Biochemist: How does an antibody grip a mostly helical patch where exposed methionine, isoleucine and tryptophan sit among charged side chains? It has to cover the greasy surface without stranding the charges. Our target is a SirA-like domain-containing protein from Natronococcus.

Target sequence: MTETTEPDVTIDSRDATCPGPLMDLIGRVKTLEPGTVVELQTTERNSTTDVPEWLEEAGHDLLGIDERDDHWNIYVEVN

Starting antibody Fv: VH: QVQLQQSGPELVRPGASVKISCKASGYIDTDDPMNWVKQRPGQGLEWIGWILPVIAKTKYNEKFKGKATLTVDKSSSTAFMQLSSLTSEDSAVYFCATLTLDFNSYWGQGTTVTVSS VL: DIVMTQAAFSNPVTLGTSASISCRSSKSYVDSDGEHRLYWYLQRPGQSPQLLIYRASNRASGVPDRFSGSGSGTDFALRISRVEAEDVGVYYCGQERDGTWTFGTGTKLELK

Structure prediction before any mutation:
Amino acid sequence: MTETTEPDVTIDSRDATCPGPLMDLIGRVKTLEPGTVVELQTTERNSTTDVPEWLEEAGHDLLGIDERDDHWNIYVEVN
Amino acid sequence: QVQLQQSGPELVRPGASVKISCKASGYIDTDDPMNWVKQRPGQGLEWIGWILPVIAKTKYNEKFKGKATLTVDKSSSTAFMQLSSLTSEDSAVYFCATLTLDFNSYWGQGTTVTVSS
Amino acid sequence: DIVMTQAAFSNPVTLGTSASISCRSSKSYVDSDGEHRLYWYLQRPGQSPQLLIYRASNRASGVPDRFSGSGSGTDFALRISRVEAEDVGVYYCGQERDGTWTFGTGTKLELK
């Protein structure tokens, strides 16, 4: 588990239900430059499997998943 | 230019199934969901669901769970929707569409399904 | 379920004048950016729908600047200045929430 690099962008999807957090990420990365570090915040466990799977197919990097008391932070580097 | 070409009209009997195709051509961003929309004659638009081709993940309108099944063949850039247990209420024009959050939305020409006893 | 409500018909308009089409959502929603994921589409007779406005107020690519969107919360409007014959059709609002789409009932724009 990666201790956090300071993210360039934070997407707070903690109020979204599955697959809202993945959709928020997909939409946002289209506007971001390569090298941008994104922190996606989610309360949906399914995001911890769906996001890594999407990242691999889309060619972005998973930097880590950090489990907090009541949510997950998923760290992504845009390529 | 992106184009979505749908399969031709279908005339089917009640209780049967039908499978509609939607072939994408031109520059395509397969990271985006492919949506399906129903429009009954003289009526508005009703969202059925989408499939995200890269991971084959789907989301359905609850009204269409068990009615519609979405699949994709990435090698041919073709999305499919199967409608099962057809009734007269399924008679409609069906569109595939990239319902994008920004900039552009691409829609197929529509496929007419007619369920006739 | 979210319900998106539109009047079935706009007031008939004269070419070159303004029209306004309303859309009401049964529930207010903003995304993680604080933006309404509300969209306007035009379906011209015999054609597939075409995106006009995204995120409540942004014109889609190639859409003339005489189309503008406004609103927040539950009440949204599409304004068409200097209406042209090609603007005839049915206007739908749509909303996306957590990957779920809901369309309004459609408003038919007619020329006087």
């Amino acid at each position: 588990m990666t201790e956090t690099t300071e993210p360039d962008v934070t997407i707070d999807s903690r109020d979204a239900t599955c697959p809202g957090p993945l959709m928020d990420l997909i939409g946002r990365v289209k506007t971001l430059e390569p090298g941008t570090v994104v922190e996606l915040q989610t309360t949906e466990r399914n995001s911890t499997t769906d996001v890594p799977e999407w990242l691999e197919e889309a060619g972005h990097d998973l930097l880590g998943i950090d489990e907090r008391d009541d949510h997950w932070n998923i760290y992504v580097e845009v390529n | 230019q992106v184009q979505l070409q749908q399969s031709g009209p279908e005339l089917v009997r009640p209780g049967a199934s039908v499978k509609i195709s939607c072939k994408a051509s031109g520059y395509i961003d397969t990271d985006d969901p492919m949506n399906w929309v129903k429009q009954r004659p003289g009526q508005g638009l009703e969202w059925i669901g989408w499939i995200l081709p890269v991971i084959a993940k789907t989301k359905y309108n609850e009204k269409f769970k068990g009615k519609a099944t979405l699949t994709v063949d990435k090698s041919s850039s073709t999305a499919f929707m199967q409608l099962s247990s057809l009734t007269s209420e399924d008679s409609a024009v069906y569109f595939c569409a990239t319902l994008t959050l920004d900039f552009n939305s691409y829609w197929g020409q529509g496929t007419t399904v007619t369920v006739s006893s | 379920d979210i319900v998106m409500t539109q009047a079935a018909f706009s007031n008939p308009v004269t070419l070159g004048t303004s029209a306004s089409i309303s859309c009401r959502s049964s529930k207010s929603y903003v995304d993680s950016d604080g933006e309404h994921r509300l969209y306007w589409y035009l379906q011209r007779p015999g054609q597939s729908p075409q995106l006009l406005i995204y995120r409540a107020s942004n014109r889609a690519s190639g859409v003339p600047d005489r189309f503008s969107g406004s609103g927040s919360g539950t009440d949204f409007a599409l304004r068409i200045s200097r209406v042209e014959a090609e603007d005839v059709g049915v206007y739908y609002c749509g909303q996306e929430r957590d990957g779920t789409w809901t369309f309004g009932t459609g408003t038919k724009l007619e020329l006087k």

Structural biologist: All structures and binding outcomes here come from computation, not experiment. Numbering runs sequentially along each chain rather than following an antibody scheme. Initially, heavy-chain CDR-H2 covers target Pro19, Met23, Ile26 and Trp54, while light-chain loops reach target Thr17, Asp24 and Arg28.

Biochemist: What do heavy-chain D32L and light-chain D33E do?

Structural biologist: They are predicted to be tolerated, with no real change, so the start remains the current lead. Heavy-chain Leu32 gives up a salt bridge to target Lys30, but heavy-chain Asp31 forms one, perhaps compensating. Light-chain Glu33 preserves the bridge to target Arg28.

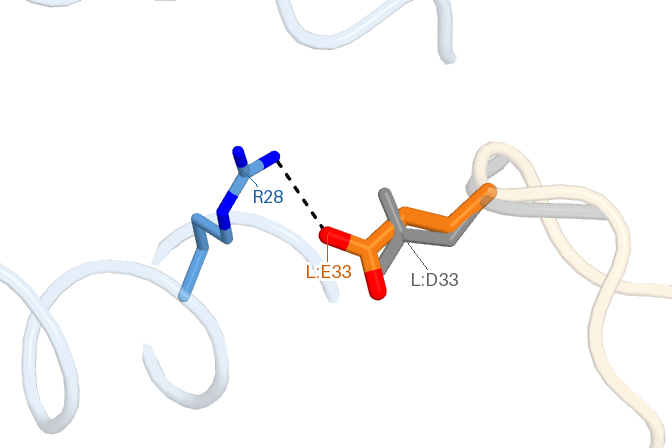
Light-chain D33E beside target Arg28, with the old side chain gray, the new one orange and the target blue. Each close-up shows one of several predicted models, with close polar atoms joined by dashes; the text counts only contacts that most of the models share.

Biochemist: And heavy-chain L52P with light-chain S32L/D33T/D98N?

Structural biologist: That gives a large predicted loss. The variant cannot be placed reliably, so its contacts are unknown. It replaces heavy-chain Leu52, which rests on target Ile26, and light-chain aspartates that engage target Arg28 and Thr17; any of these could matter.

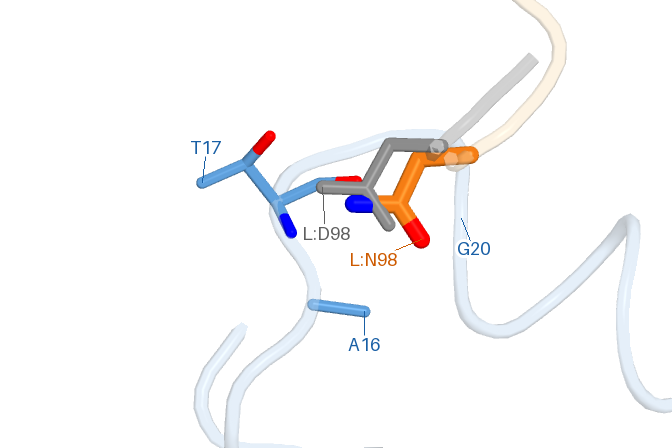
Light-chain D98N near target Ala16, Thr17 and Gly20, with the variant laid onto the earlier pose.

Biochemist: What about heavy-chain L52A with light-chain S32A?

Structural biologist: Computed binding goes down, again without a dependable pose. Alanine may leave a gap against target Ile26, though I cannot separate that from changing light-chain Ser32, which grazes target Ile11, Asp12 and Asp24.

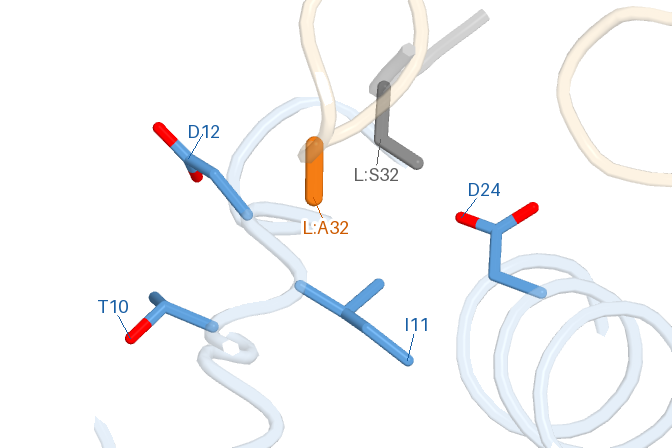
Light-chain S32A near target Ile11, Asp12 and Asp24.

Biochemist: And light-chain S32G alone?

Structural biologist: A predicted gain makes this the current lead. The CDR-L1 backbone now hydrogen-bonds to target Asp24 and the backbone of target Asp12, probably because glycine permits a closer approach. Heavy-chain Asp31 also gains a backbone hydrogen bond to target Trp54.

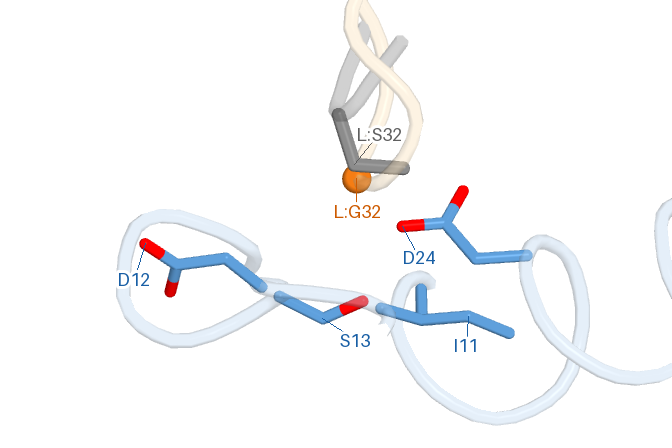
Light-chain S32G near target Asp12, Ser13 and Asp24.

Biochemist: What happens with light-chain G32L/D98Y?

Structural biologist: The predicted effect is negative. Leucine leans on target Asp24 without glycine's backbone bonds. In CDR-L3, tyrosine lies against target Asp15 and Ala16 but loses aspartate's hydrogen bonds to target Thr17. Packing seems a poor exchange for those polar contacts.

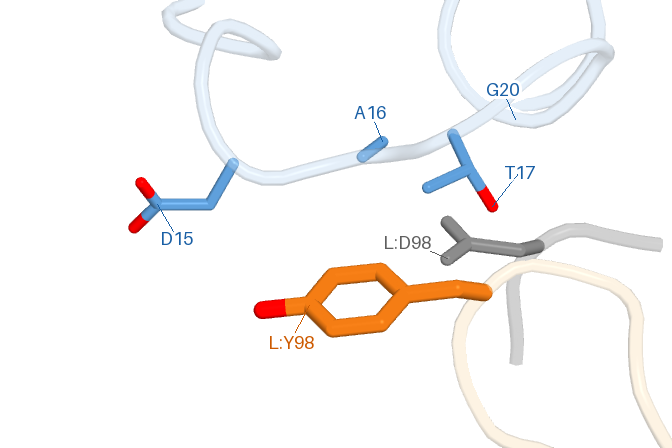
Light-chain D98Y beside target Asp15, Ala16 and Thr17.

Biochemist: How does heavy-chain K57R fare?

Structural biologist: Computed binding goes down sharply. Lysine pairs with target Asp50, and arginine reaches target Glu53 as well, while heavy-chain Asp31 loses its backbone bond to target Trp54. The contacts do not readily explain so large a drop.

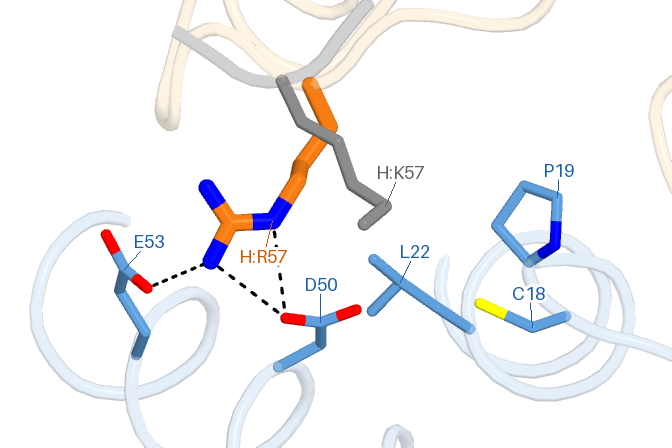
Heavy-chain K57R near target Asp50 and Glu53.

Biochemist: Consider heavy-chain D29N/L52F/I55Q with light-chain E96A.

Structural biologist: It is predicted to be very damaging, and no trustworthy pose emerges. The heavy-chain mutations remove a charge paired with target Lys30 and alter side chains lying on target Ile26 and Glu53. Light-chain Glu96 only brushes target Met23 in the current lead. No single cause is isolated.

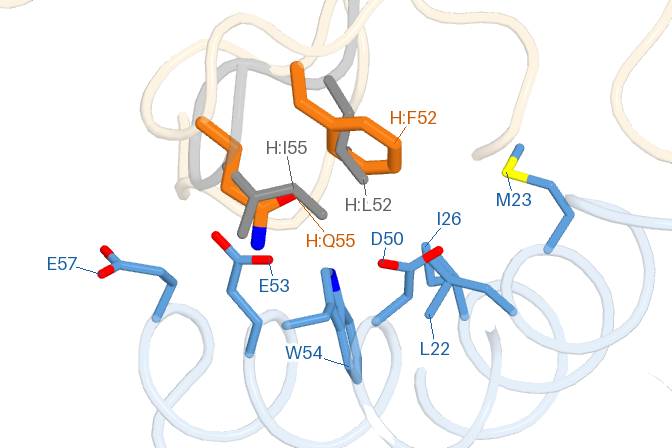
Heavy-chain I55Q and L52F near target Ile26, Glu53 and Trp54.

Biochemist: And heavy-chain D31M/L101Y with light-chain R37Y/D98G?

Structural biologist: That is a predicted loss. Light-chain Arg37's salt bridge to target Asp24 disappears, as do light-chain Asp98's bonds to target Thr17 and light-chain Gly32's backbone bonds, plausibly weakening that side. Heavy-chain Met31 keeps the backbone bond to target Trp54, while heavy-chain Tyr101 hardly reaches target Lys30.

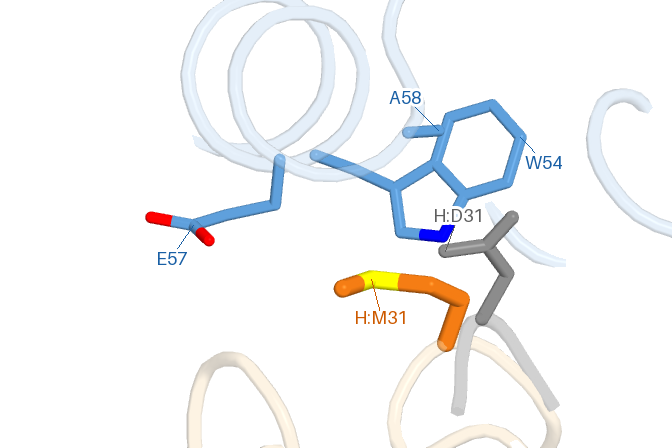
Heavy-chain D31M beside target Trp54, Glu57 and Ala58.

Biochemist: What about heavy-chain D31M/V54K?

Structural biologist: Computed binding goes up, and both mutations are carried forward. Methionine retains aspartate's contacts with target Trp54 and Ala58 and adds target Glu57. Lysine, like valine, lies against that glutamate. A more positive charge near this acidic helix may help, but neither mutation earns sole credit.

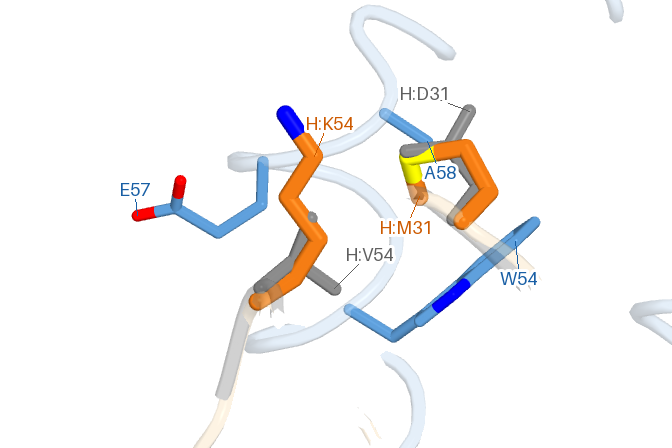
Heavy-chain D31M and V54K beside target Trp54, Glu57 and Ala58.

Biochemist: And heavy-chain M31D/L101H with light-chain G99H?

Structural biologist: This variant is predicted to be advantageous and becomes the current lead. Where glycine makes only glancing contact, light-chain His99 settles against target Gly20 and Met23, hydrogen-bonding to the former's backbone and to target Asp24. Heavy-chain His101 meets target Lys30, and the restored heavy-chain Asp31 touches target Ile26 and hydrogen-bonds to target Trp54. The pose shifts and light-chain Gly32 loses its bonds, which the new contacts apparently outweigh.

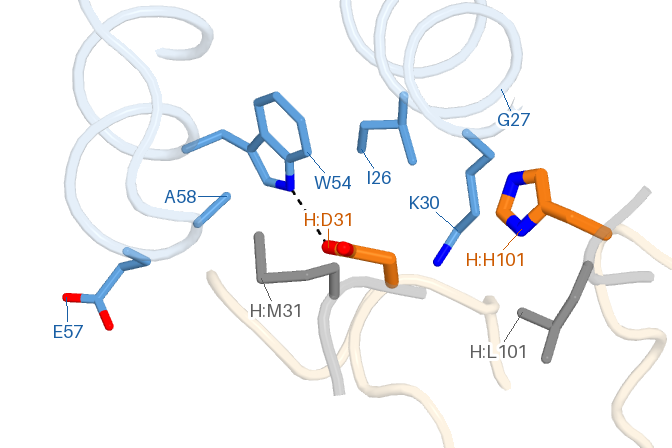
Heavy-chain M31D and L101H near target Ile26, Lys30 and Trp54.

Biochemist: What does heavy-chain D29E/K54N/I55L/K59Q do?

Structural biologist: The predicted effect is strongly negative. Heavy-chain Gln59 lacks lysine's hydrogen bonds to target Thr17 and Cys18, and heavy-chain Asn54 only skims target Trp54 and Glu57. The glutamate still pairs with target Lys30 and the leucine keeps much of its packing, so I suspect the first two losses.

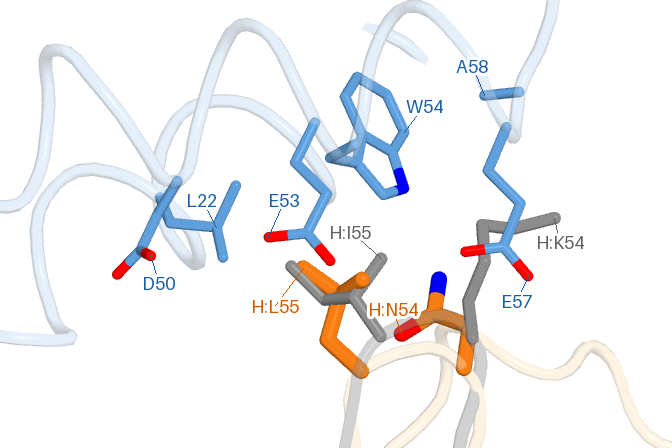
Heavy-chain I55L and K54N near target Glu53, Trp54 and Glu57.

Biochemist: How about heavy-chain D31V/K54M/K57H with light-chain D98L?

Structural biologist: Computed binding falls steeply, and the pose is uncertain. The replaced side chains supply hydrogen bonds to target Trp54 and Thr17 and a salt bridge to target Asp50, which greasy or mostly neutral substitutes would presumably struggle to reproduce.

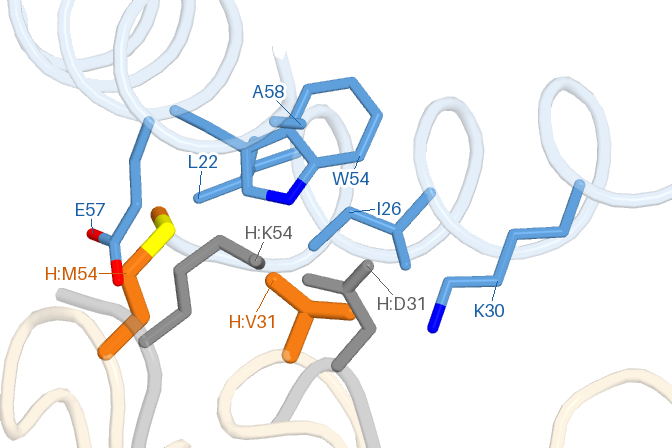
Heavy-chain D31V and K54M near target Ile26, Trp54 and Glu57.

Biochemist: And heavy-chain K54V/A56G with light-chain G32S/H99G?

Structural biologist: It brings a large predicted loss, with no reliable structure to inspect. Heavy-chain Ala56 and light-chain Gly32 have no consistent contacts to lose, whereas heavy-chain Lys54 lies along the target helix. Removing light-chain His99 from target Gly20, Met23 and Asp24 is a plausible but unproven cause.

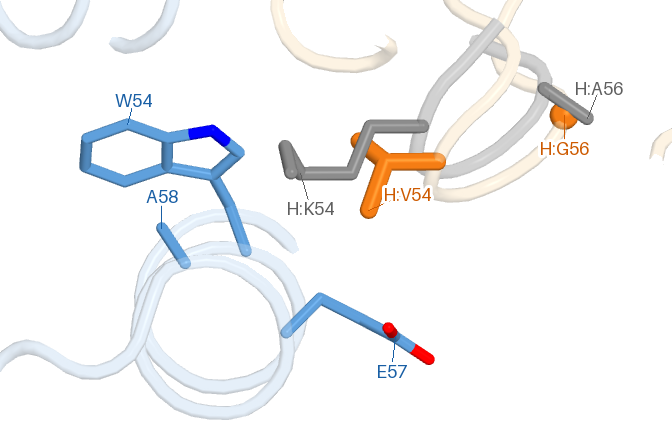
Heavy-chain K54V and A56G near target Trp54, Glu57 and Ala58.

Biochemist: What about light-chain G32F alone?

Structural biologist: Computed binding is essentially unchanged, and the current lead stays. Neither residue engages the target persistently, which suggests glycine is dispensable in the shifted pose. Heavy-chain Lys59 loses its bond to the backbone of target Cys18 without evident cost.

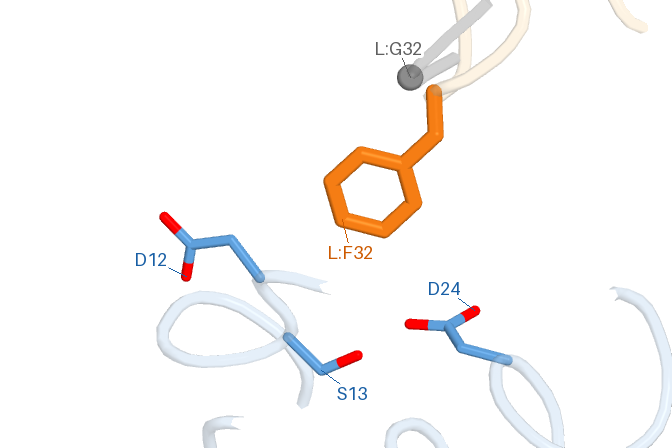
Light-chain G32F with target Asp12, Ser13 and Asp24.

Biochemist: And heavy-chain D29E/D31N/K54L?

Structural biologist: That is predicted to be severely damaging. The asparagine and leucine keep their predecessors' contacts around target Trp54, but heavy-chain Glu29 loses the salt bridge to target Lys30. With heavy-chain Asp31 neutralized too, that lysine may be short of acidic partners.

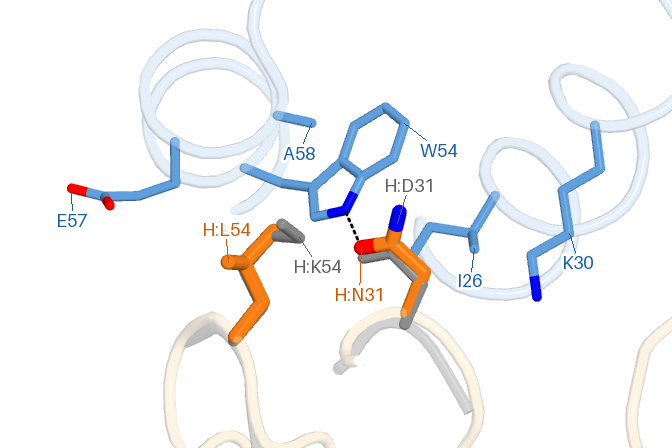
Heavy-chain D31N and K54L near target Lys30, Trp54 and Glu57.

Biochemist: What comes of heavy-chain K54V/K57R with light-chain Y29F/G32F?

Structural biologist: The predicted effect is positive, and all four enter the current lead. Heavy-chain Arg57 bridges to target Glu53 as well as Asp50, while heavy-chain Val54 still covers target Trp54 and Glu57. Heavy-chain Ile55 picks up target Leu22, and neither light-chain phenylalanine makes lasting contact. Since K57R alone gives a large predicted loss in an earlier design, its effect may depend on its surroundings.

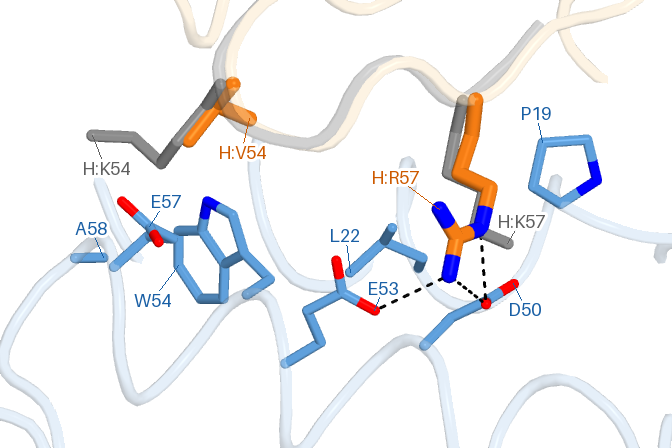
Heavy-chain K57R and K54V near target Asp50, Glu53, Trp54 and Glu57.

Biochemist: And heavy-chain I55K?

Structural biologist: Computed binding goes down a long way. Lysine forms salt bridges with target Asp50 and Glu53 but forfeits isoleucine's packing against target Leu22, Glu53 and Trp54. Heavy-chain Arg57 also loses its bridge to target Glu53. The added charge seems to compete with its neighbor while uncovering nonpolar surface.

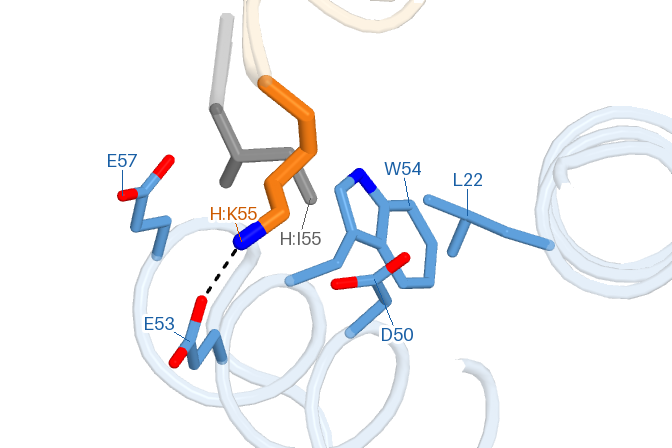
Heavy-chain I55K near target Leu22, Asp50, Glu53 and Trp54.

Biochemist: Which design is best overall?

Structural biologist: The one carrying heavy-chain K57R/L101H and light-chain Y29F/S32F/G99H relative to the start. Its predicted binding is far better, and its interface is modelled with confidence.

Final sequence: VH: QVQLQQSGPELVRPGASVKISCKASGYIDTDDPMNWVKQRPGQGLEWIGWILPVIARTKYNEKFKGKATLTVDKSSSTAFMQLSSLTSEDSAVYFCATLTHDFNSYWGQGTTVTVSS VL: DIVMTQAAFSNPVTLGTSASISCRSSKSFVDFDGEHRLYWYLQRPGQSPQLLIYRASNRASGVPDRFSGSGSGTDFALRISRVEAEDVGVYYCGQERDHTWTFGTGTKLELK

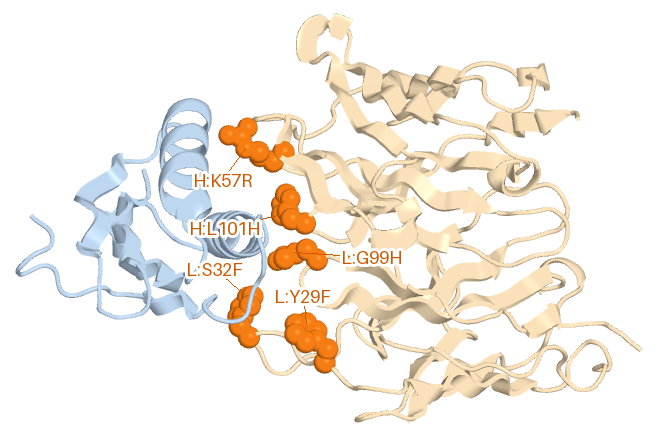
The final complex, with the target pale blue, the binder pale orange and side chains that differ from the start as orange spheres.

Biochemist: So what does this target want from a binder?

Structural biologist: The predictions favor a nonpolar center, with heavy-chain Pro33, Trp50, Leu52 and Ile55 covering target Pro19, Leu22, Met23, Ile26 and Trp54. Heavy-chain position 54 can be valine or lysine, either of which lies against target Glu57.

Around that center, they favor matched polar partners: heavy-chain Asp29 and Asp31 at target Lys30, with heavy-chain His101 alongside; a positive heavy-chain residue 57 at target Asp50; and heavy-chain Lys59 and light-chain Asp98 hydrogen-bonding to target Thr17. Light-chain His99 offers both a ring for target Met23 and a hydrogen bond for target Asp24. Most of these preferences are inferred from combined mutations.

They disfavor lysine at heavy-chain position 55, and variants that replace heavy-chain Leu52 or strip away the partners of target Thr17 and Lys30. Glycine at light-chain position 32 appears useful only while its backbone reaches the target. An extra salt bridge does not guarantee a predicted gain, especially when it costs nonpolar packing.